# A nanobody interface on the strands of Hfq

An exposed β-sheet is a chemically mixed surface to bind. Nonpolar side chains lie among hydroxyl groups, charges and free backbone groups, so a binder must cover the first without leaving the others buried and unpaired. Here the surface belongs to Hfq, an RNA chaperone from Bacillales, and the binder is a nanobody. All structures and binding outcomes below are predicted by computation, and none is measured.

Target sequence: MTVNQDEQLHMLWKEKRECTVITVNGVPLKGKIEAFDKFVVLVRARSGKQSMLYKHALSTIIPD

Starting nanobody: EVQLVESGGGLVQPGGSLRLSCAASGRTSGIIAMGWFRQAPGQEREFVALITSRDGRLDYSDSAKGRFTISRDNAKNTVYLQMNSLKPEDTGVYFCAAIVRTDDVYAYWGQGTQVTVSS

Structure prediction before any mutation:
């Protein structure tokens, strides 16, 4: 059984868990899932920097 | 501080198979994922497959699903990509990547290995 991306995002968001998000071109970003909707994910780094990423540009999300 | 050495690339006919290997050395304890990305001439590098270090979760691109299998040998810090049913559009340079987490997160890359699928 494969956990889909939305279930993973919801779990990480709810638990306020730090994670690493890796883009389809291989750029890693460390932070917490602050919000997400049907198309985008907002990731906030510990520095306070917010990144908005399209879901189709993500390859892997790794809970820390 | 992580060195990655790829091998296994080559020339193969459509429908054929290749097995790529990537050995990691150096400060490997911080690696949280390893995997493969590829780049064809004139195109951006694209995700192929990734395996997470902690729980062994596998992620594949849509183009890889059902044809490619990523695996690892934890004793050797080595990941493999078994590529079956190869097509000309799979042609490109395949790069091994290691994602390392310390206080921040960083990607290390190998030099790449050429895969050519042609009649």

Residues are numbered sequentially along each chain, without an antibody numbering scheme. Each variant is compared with its parent, the best design up to that point.

In the starting model, CDR2 lies along target residues Thr60 to Asp64, and CDR3 covers target Ile22 and Pro28 to Lys30. Ile32 of CDR1 rests on target Thr20 and Ile62, while framework residues Phe37, Arg45, Phe47 and Trp109 meet the target's turn from Val24 to Gly26.

## CDR2 and the flanks of CDR3

R57Y leaves predicted affinity about the same. In CDR2, Arg57 donates a hydrogen bond to the backbone of target Ile61, whereas tyrosine finds no lasting partner. The bond therefore seems to contribute little, and the starting design remains the parent.

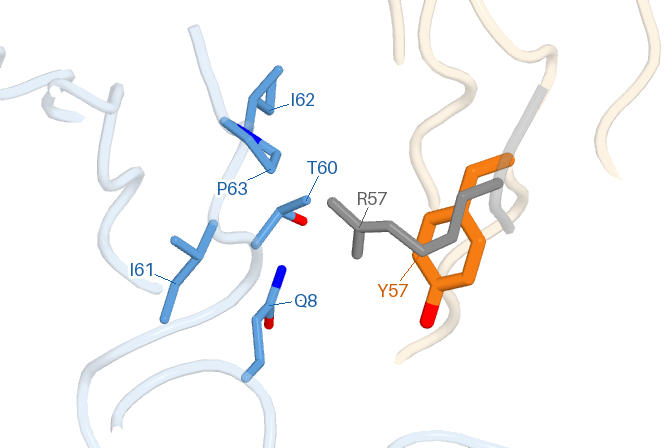
R57Y near target Thr60, Ile61 and Ile62, with the old side chain in gray, the new one in orange and target residues in blue. The close-ups each come from a single predicted structure, whose polar contacts are dashed; the description keeps to bonds found in a majority of the models.

T52W+R54Y comes out far behind in the prediction. In the parent's CDR2, Thr52 touches target Ile62, and Arg54 bonds to the backbone of target Asp64 despite the nearby positive charge of target Arg17. The variant cannot be placed reliably on Hfq. Crowding by the rings and loss of the arginine are both possible causes.

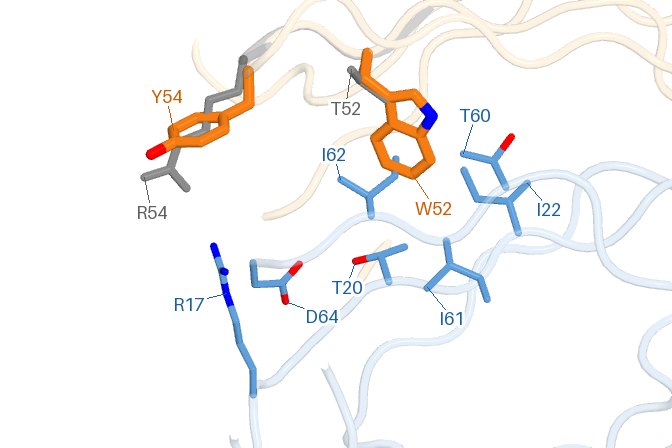
T52W+R54Y overlaid on the parent's pose, with target Arg17, Ile62 and Asp64.

R54V+I99Q is strongly disfavored by the calculation. Valine cannot supply the hydrogen bond of Arg54, and glutamine puts a polar amide where Ile99 of CDR3 meets target Ile22. No dependable binding geometry emerges, so the two mutations cannot be weighed separately.

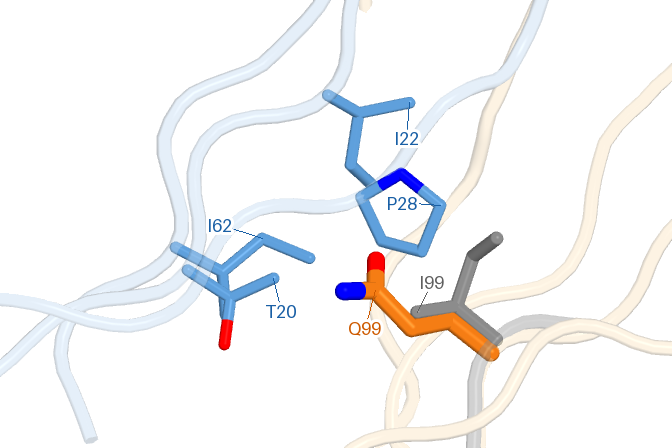
I99Q overlaid on the parent's pose, with target Thr20, Ile22, Pro28 and Ile62.

With Y106D, predicted affinity is higher. Both tyrosine and aspartate at this CDR3 position only graze target Pro28. Elsewhere, binder Arg101 stops packing against target Lys30 and Asp64, and the backbone of binder Asp103 loses its hydrogen bond to that lysine. These contacts do not explain the gain. Y106D is carried forward.

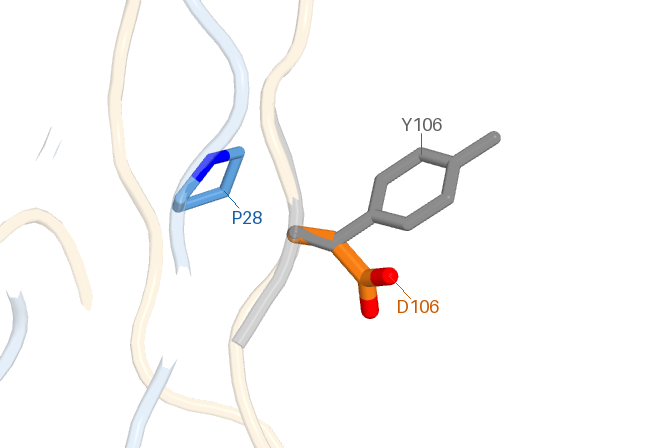
Y106D beside target Pro28.

L50F+R57F is expected to hurt considerably. In CDR2, Phe50 keeps the leucine's contact with target Ile22, while Phe57 gives up the bond to target Ile61 and merely brushes target Met1. Binder Ile32, Thr52 and Arg54 also lose contacts with target Thr20, Ile62 and Pro63, respectively. Because tyrosine is tolerated at 57, the ring at 50 is the likelier cause, perhaps by displacing its neighbors.

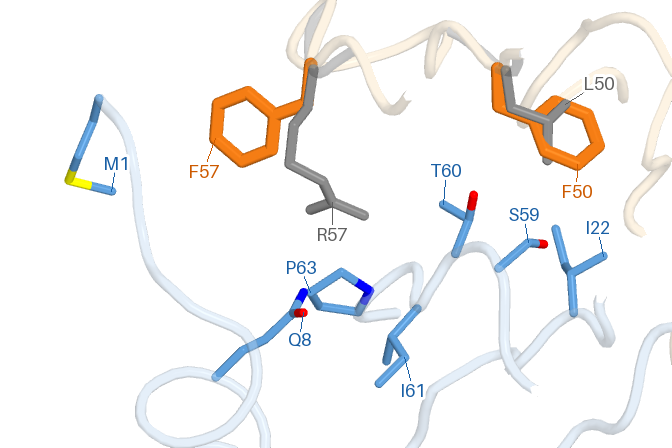
L50F+R57F with target Met1, Ile22, Thr60 and Ile61.

R57P+L58H comes out behind in the prediction. The bond to target Ile61 disappears, position 58 holds no stable contact before or after, and binder Leu50 shifts from target Ile22 to Thr60. Since that bond appears dispensable, the cost may lie in the shape of CDR2, where proline would restrict the backbone. Neither mutation is kept.

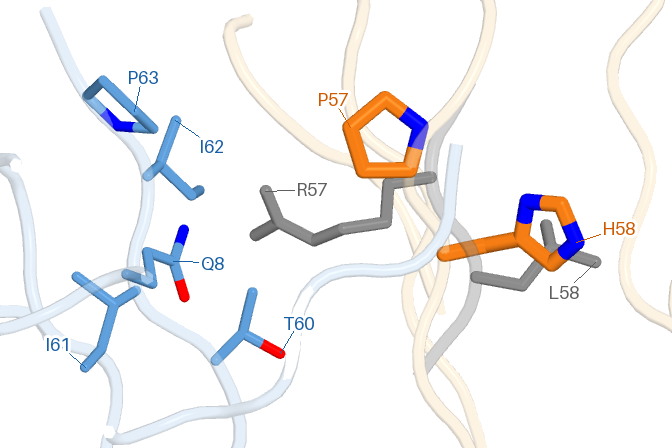
R57P+L58H near target Gln8 and Thr60 to Pro63.

## Around target Lys30, Thr60 and Ile22

T52I+R101D is favored by the calculation. Ile52 retains the threonine's contact with target Ile62 and offers it a wholly nonpolar side chain. In CDR3, Arg101 pairs with target Asp64 but sits near the like charge of target Lys30. Asp101 reverses this arrangement, packing against the lysine and forming a salt bridge with it while lying near the aspartate. Binder Leu50 gains contact with target Thr60, and binder Val105 loses target Thr20. Better nonpolar matching or better charge pairing could explain the gain, and both mutations enter the parent.

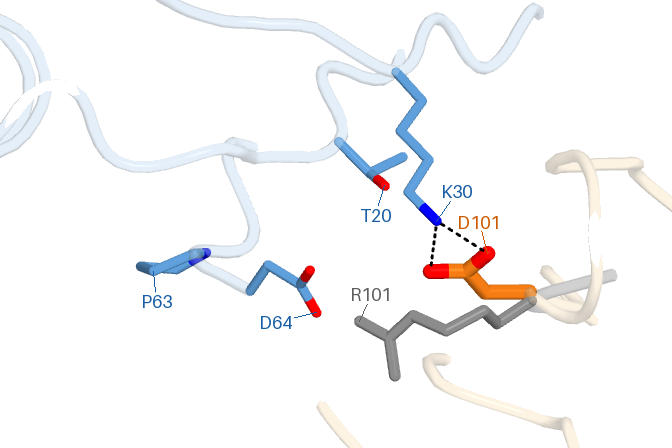
R101D with target Thr20, Lys30, Pro63 and Asp64.

D59H+D106L is predicted to be harmless, with no gain, and is not kept. In CDR2, His59 rests against target Thr60 where aspartate forms a hydrogen bond, and binder Arg57 loses its bond to target Ile61. Leu106, like aspartate, only skims target Pro28. Unless the mutations offset each other, the earlier benefit at 106 does not require a negative charge.

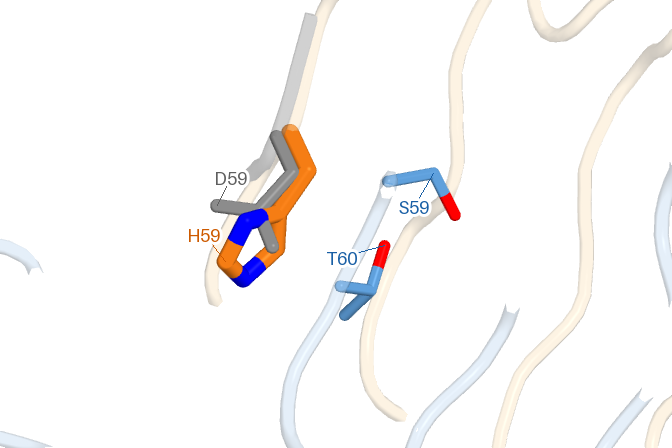
D59H beside target Ser59 and Thr60.

I99F+D103E comes out ahead in the prediction. Ile99 reaches only target Ile22, whereas Phe99 extends across Ile22, Gly26 and Pro28. Further along CDR3, Asp103 has no persistent contact, and Glu103 makes only glancing ones with target Lys30 and Arg46. Binder Val105 exchanges target Leu29 for Thr20. A flat ring suits the surface offered by glycine and proline, making Phe99 the more plausible contributor, although it is not tested alone. The pair is carried forward.

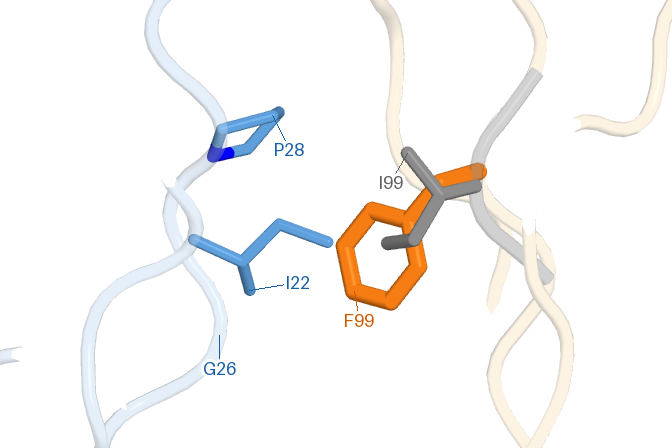
I99F with target Ile22, Gly26 and Pro28.

For D101K+V105I, predicted affinity is lower. Lys101 replaces the salt bridge to target Lys30 with a meeting of positive charges. Ile105 preserves the valine's contacts with target Thr20, Pro28 and Lys30 and adds Leu29. Repulsion is the simpler inference, consistent with the earlier move away from arginine at 101, but the larger residue at 105 may share the cost.

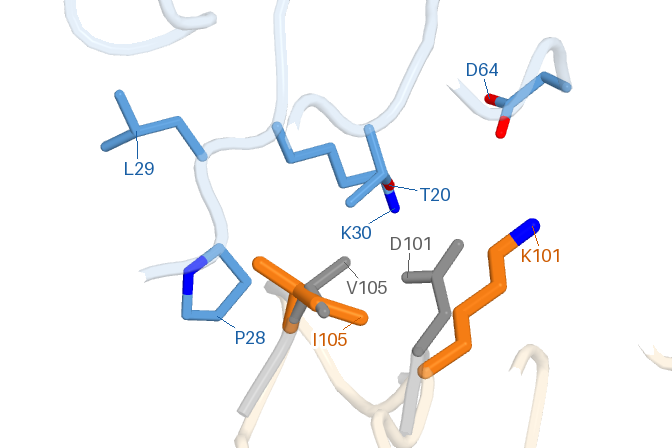
D101K+V105I with target Thr20, Pro28, Leu29, Lys30 and Asp64.

## The Pro28 strand of Hfq and the CDR2 rim

D59A+V105F is predicted to be very harmful. Ala59 cannot make the aspartate's hydrogen bond and scarcely reaches target Thr60. Phe105 retains target Pro28 but loses Thr20 and Lys30, while binder Leu50 gains target Ile22. The larger side chain at 105 thus engages less of the target, suggesting that the ring does not fit where valine does.

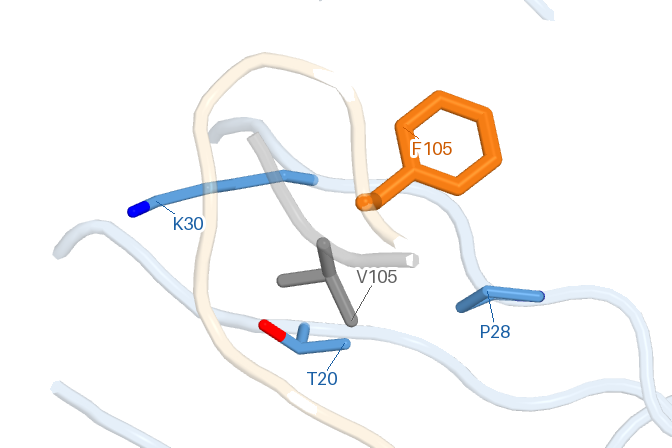
V105F with target Thr20, Pro28 and Lys30.

T102G comes out about level with the parent in the prediction. Thr102 of CDR3 lightly touches target Lys30, and glycine instead forms a backbone hydrogen bond with it. Added flexibility may offset the bond, or an exposed bond may simply be worth little. The parent keeps threonine.

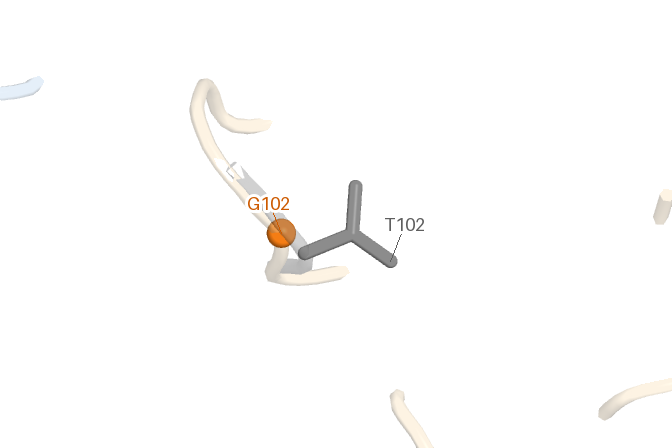
T102G, with no target residue near enough to be drawn.

The calculation disfavors L50I+D104Y. Ile50 contacts target Thr60 as leucine does, and position 104 of CDR3 stays at the fringe of target Lys30. The changes lie elsewhere: binder Asp59 loses its bond to target Thr60 and Phe99 loses target Gly26, although the Thr102 backbone gains a bond to target Lys30. Branching closer to the backbone at 50 might alter how the nanobody sits, but the tyrosine cannot be excluded.

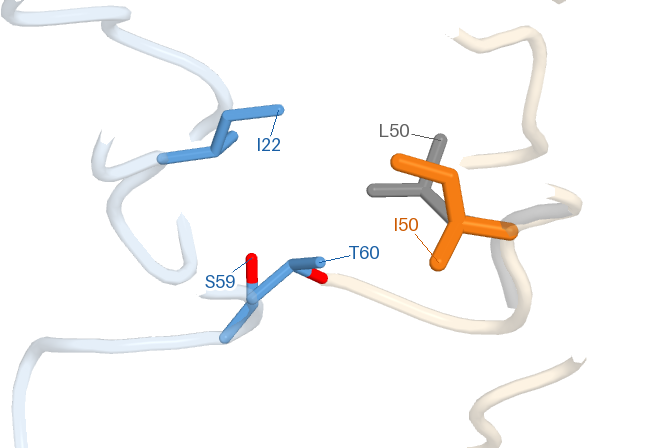
L50I with target Ile22, Ser59 and Thr60.

With V105F alone, predicted affinity is far lower. The valine's packing against target Thr20, Pro28 and Lys30 is lost, and phenylalanine establishes no consistent contact in its place. This supports a size limit at 105. It also means that V105F could account for the result of D59A+V105F, leaving the effect of alanine unresolved.

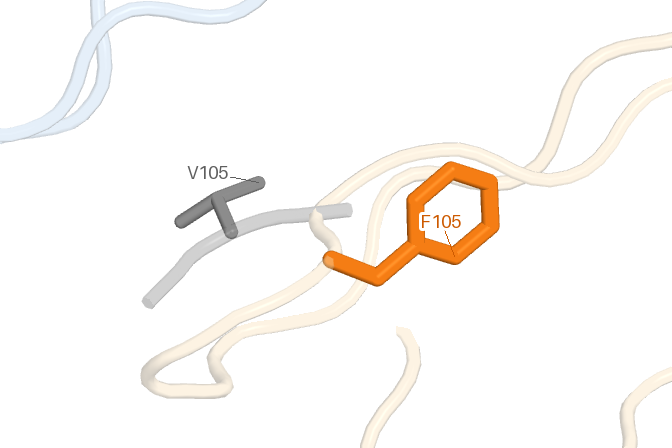
V105F with the parent overlaid on the variant's pose and no target residue near enough to be drawn.

R57K is expected neither to help nor to hurt. Lysine keeps the positive charge but loses the bond to the backbone of target Ile61 and makes no other sustained contact. As with tyrosine, the loss appears to cost little. Arg57 stays in the parent.

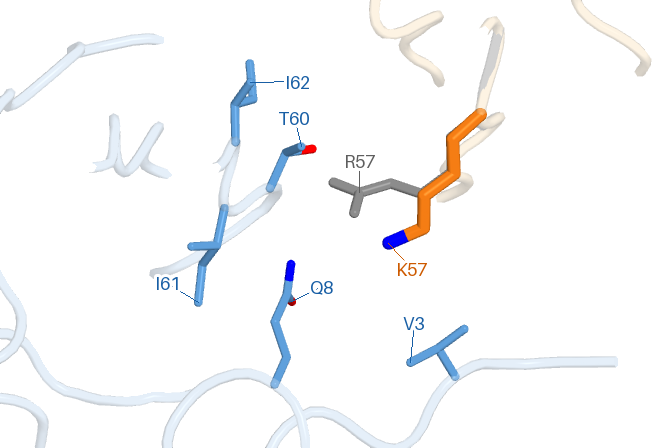
R57K near target Gln8, Thr60, Ile61 and Ile62.

## The patch at target Gly26 and Pro28

R54L+F99W falls far behind in the prediction. Trp99 covers target Ile22, Gly26 and Pro28 as phenylalanine does and adds a hydrogen bond to the Gly26 backbone, while binder Ile52 gains target Thr60. Leu54 removes the repulsion with target Arg17 but forfeits the bonds to the backbone of target Pro63 and Asp64. The contacts point to loss of the arginine, in keeping with the other variants at 54, though the bulk of tryptophan may also matter.

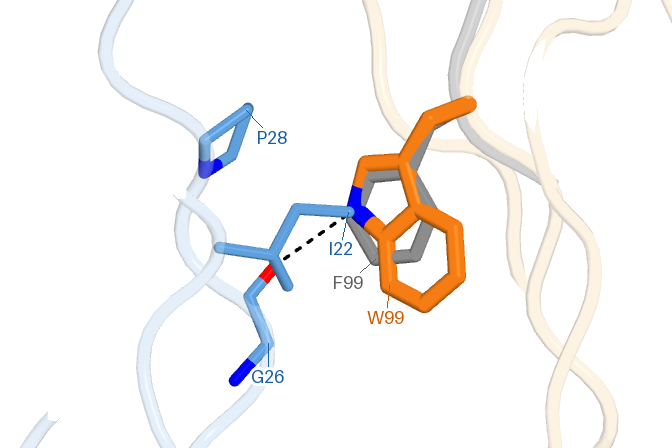
F99W with target Ile22, Gly26 and Pro28.

F99S+T102W is expected to hurt severely. Serine is too small and polar to replace the ring over target Ile22, Gly26 and Pro28, and tryptophan adds bulk where threonine only brushes target Lys30. Either could disrupt CDR3, but the modelled complex is too uncertain for its contacts to be read.

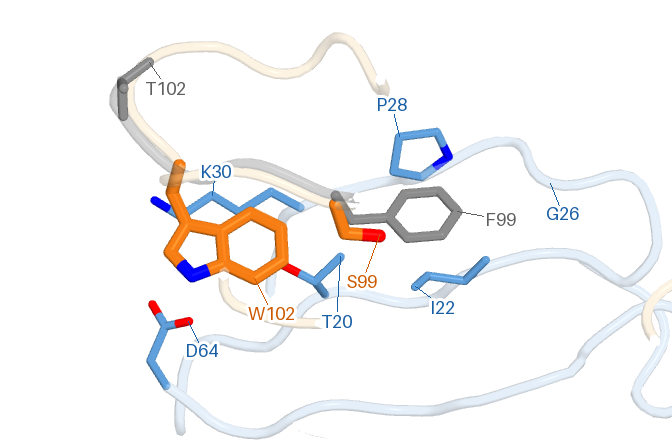
F99S+T102W overlaid on the parent's pose, with target Ile22, Gly26, Pro28 and Lys30.

A107I is predicted to be harmful. Ala107 of CDR3 sits against target Pro28, whereas isoleucine loses that contact and only grazes target Gly26. Binder Phe37 and Phe99 lose target Val24 and Gly26, respectively, and a new bond from the Thr102 backbone to target Lys30 does not compensate. The larger side chain probably prevents its neighbors from approaching closely.

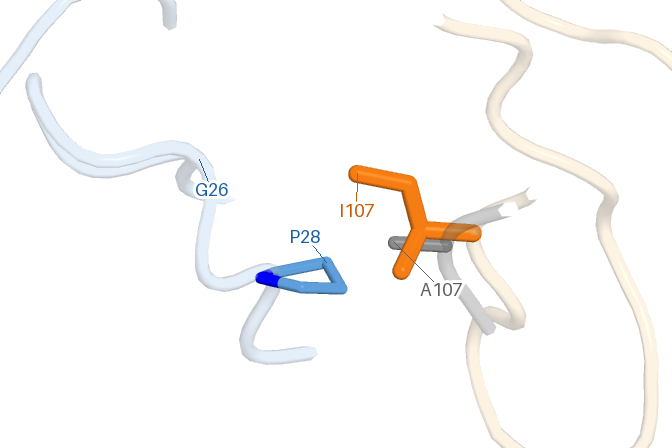
A107I with target Gly26 and Pro28.

## The whole interface

The best design overall is T52I+I99F+R101D+D103E+Y106D. It comes out far ahead of the starting nanobody in the prediction, although its modelled interface carries only moderate confidence.

Final nanobody: EVQLVESGGGLVQPGGSLRLSCAASGRTSGIIAMGWFRQAPGQEREFVALIISRDGRLDYSDSAKGRFTISRDNAKNTVYLQMNSLKPEDTGVYFCAAFVDTEDVDAYWGQGTQVTVSS

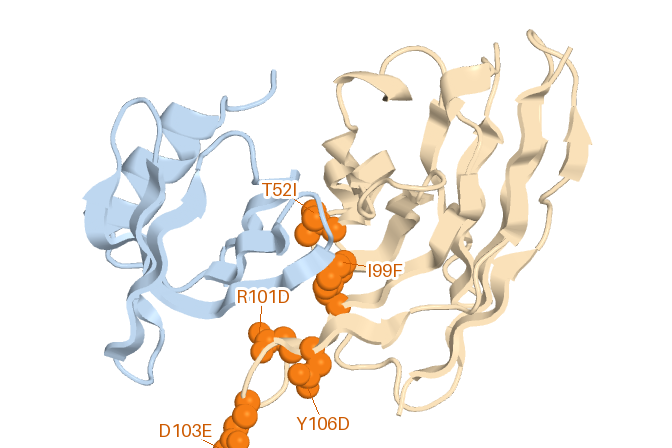
The final complex, with Hfq in pale blue, the nanobody in pale orange and side chains that differ from the start as orange spheres.

The predictions favor a closely fitted nonpolar cover over target Thr20, Ile22, Pro28 and Ile62. On the binder, this means phenylalanine at 99, compact valine at 105, small alanine at 107, and aliphatic residues at 50 and 52. The evidence at 105 and 107 includes single mutations, whereas the preferences at 50, 52 and 99 are inferred from pairs. Binder Ile32, Phe37, Phe47 and Trp109 complete the cover, with a backbone hydrogen bond between Phe47 and target Val24, but these positions are never varied.

At the polar edge, the favored designs have an acidic residue at binder position 101 facing target Lys30, and arginine at 54 reaching the backbone of target Pro63 and Asp64. Both preferences also rest on paired mutations. Binder position 57 accepts tyrosine or lysine, 102 accepts glycine, and 106 fares better with aspartate than with tyrosine for reasons the contacts leave open.

The predictions argue against an aromatic ring at binder position 105 and added bulk at 107. Less directly, they discourage replacing Arg54 or Leu50, a very large residue at 52, a polar one at 99, a positive charge at 101, and proline at 57 together with histidine at 58. On this surface, a larger side chain appears useful only where it extends the packing and leaves the rest of the binder well seated.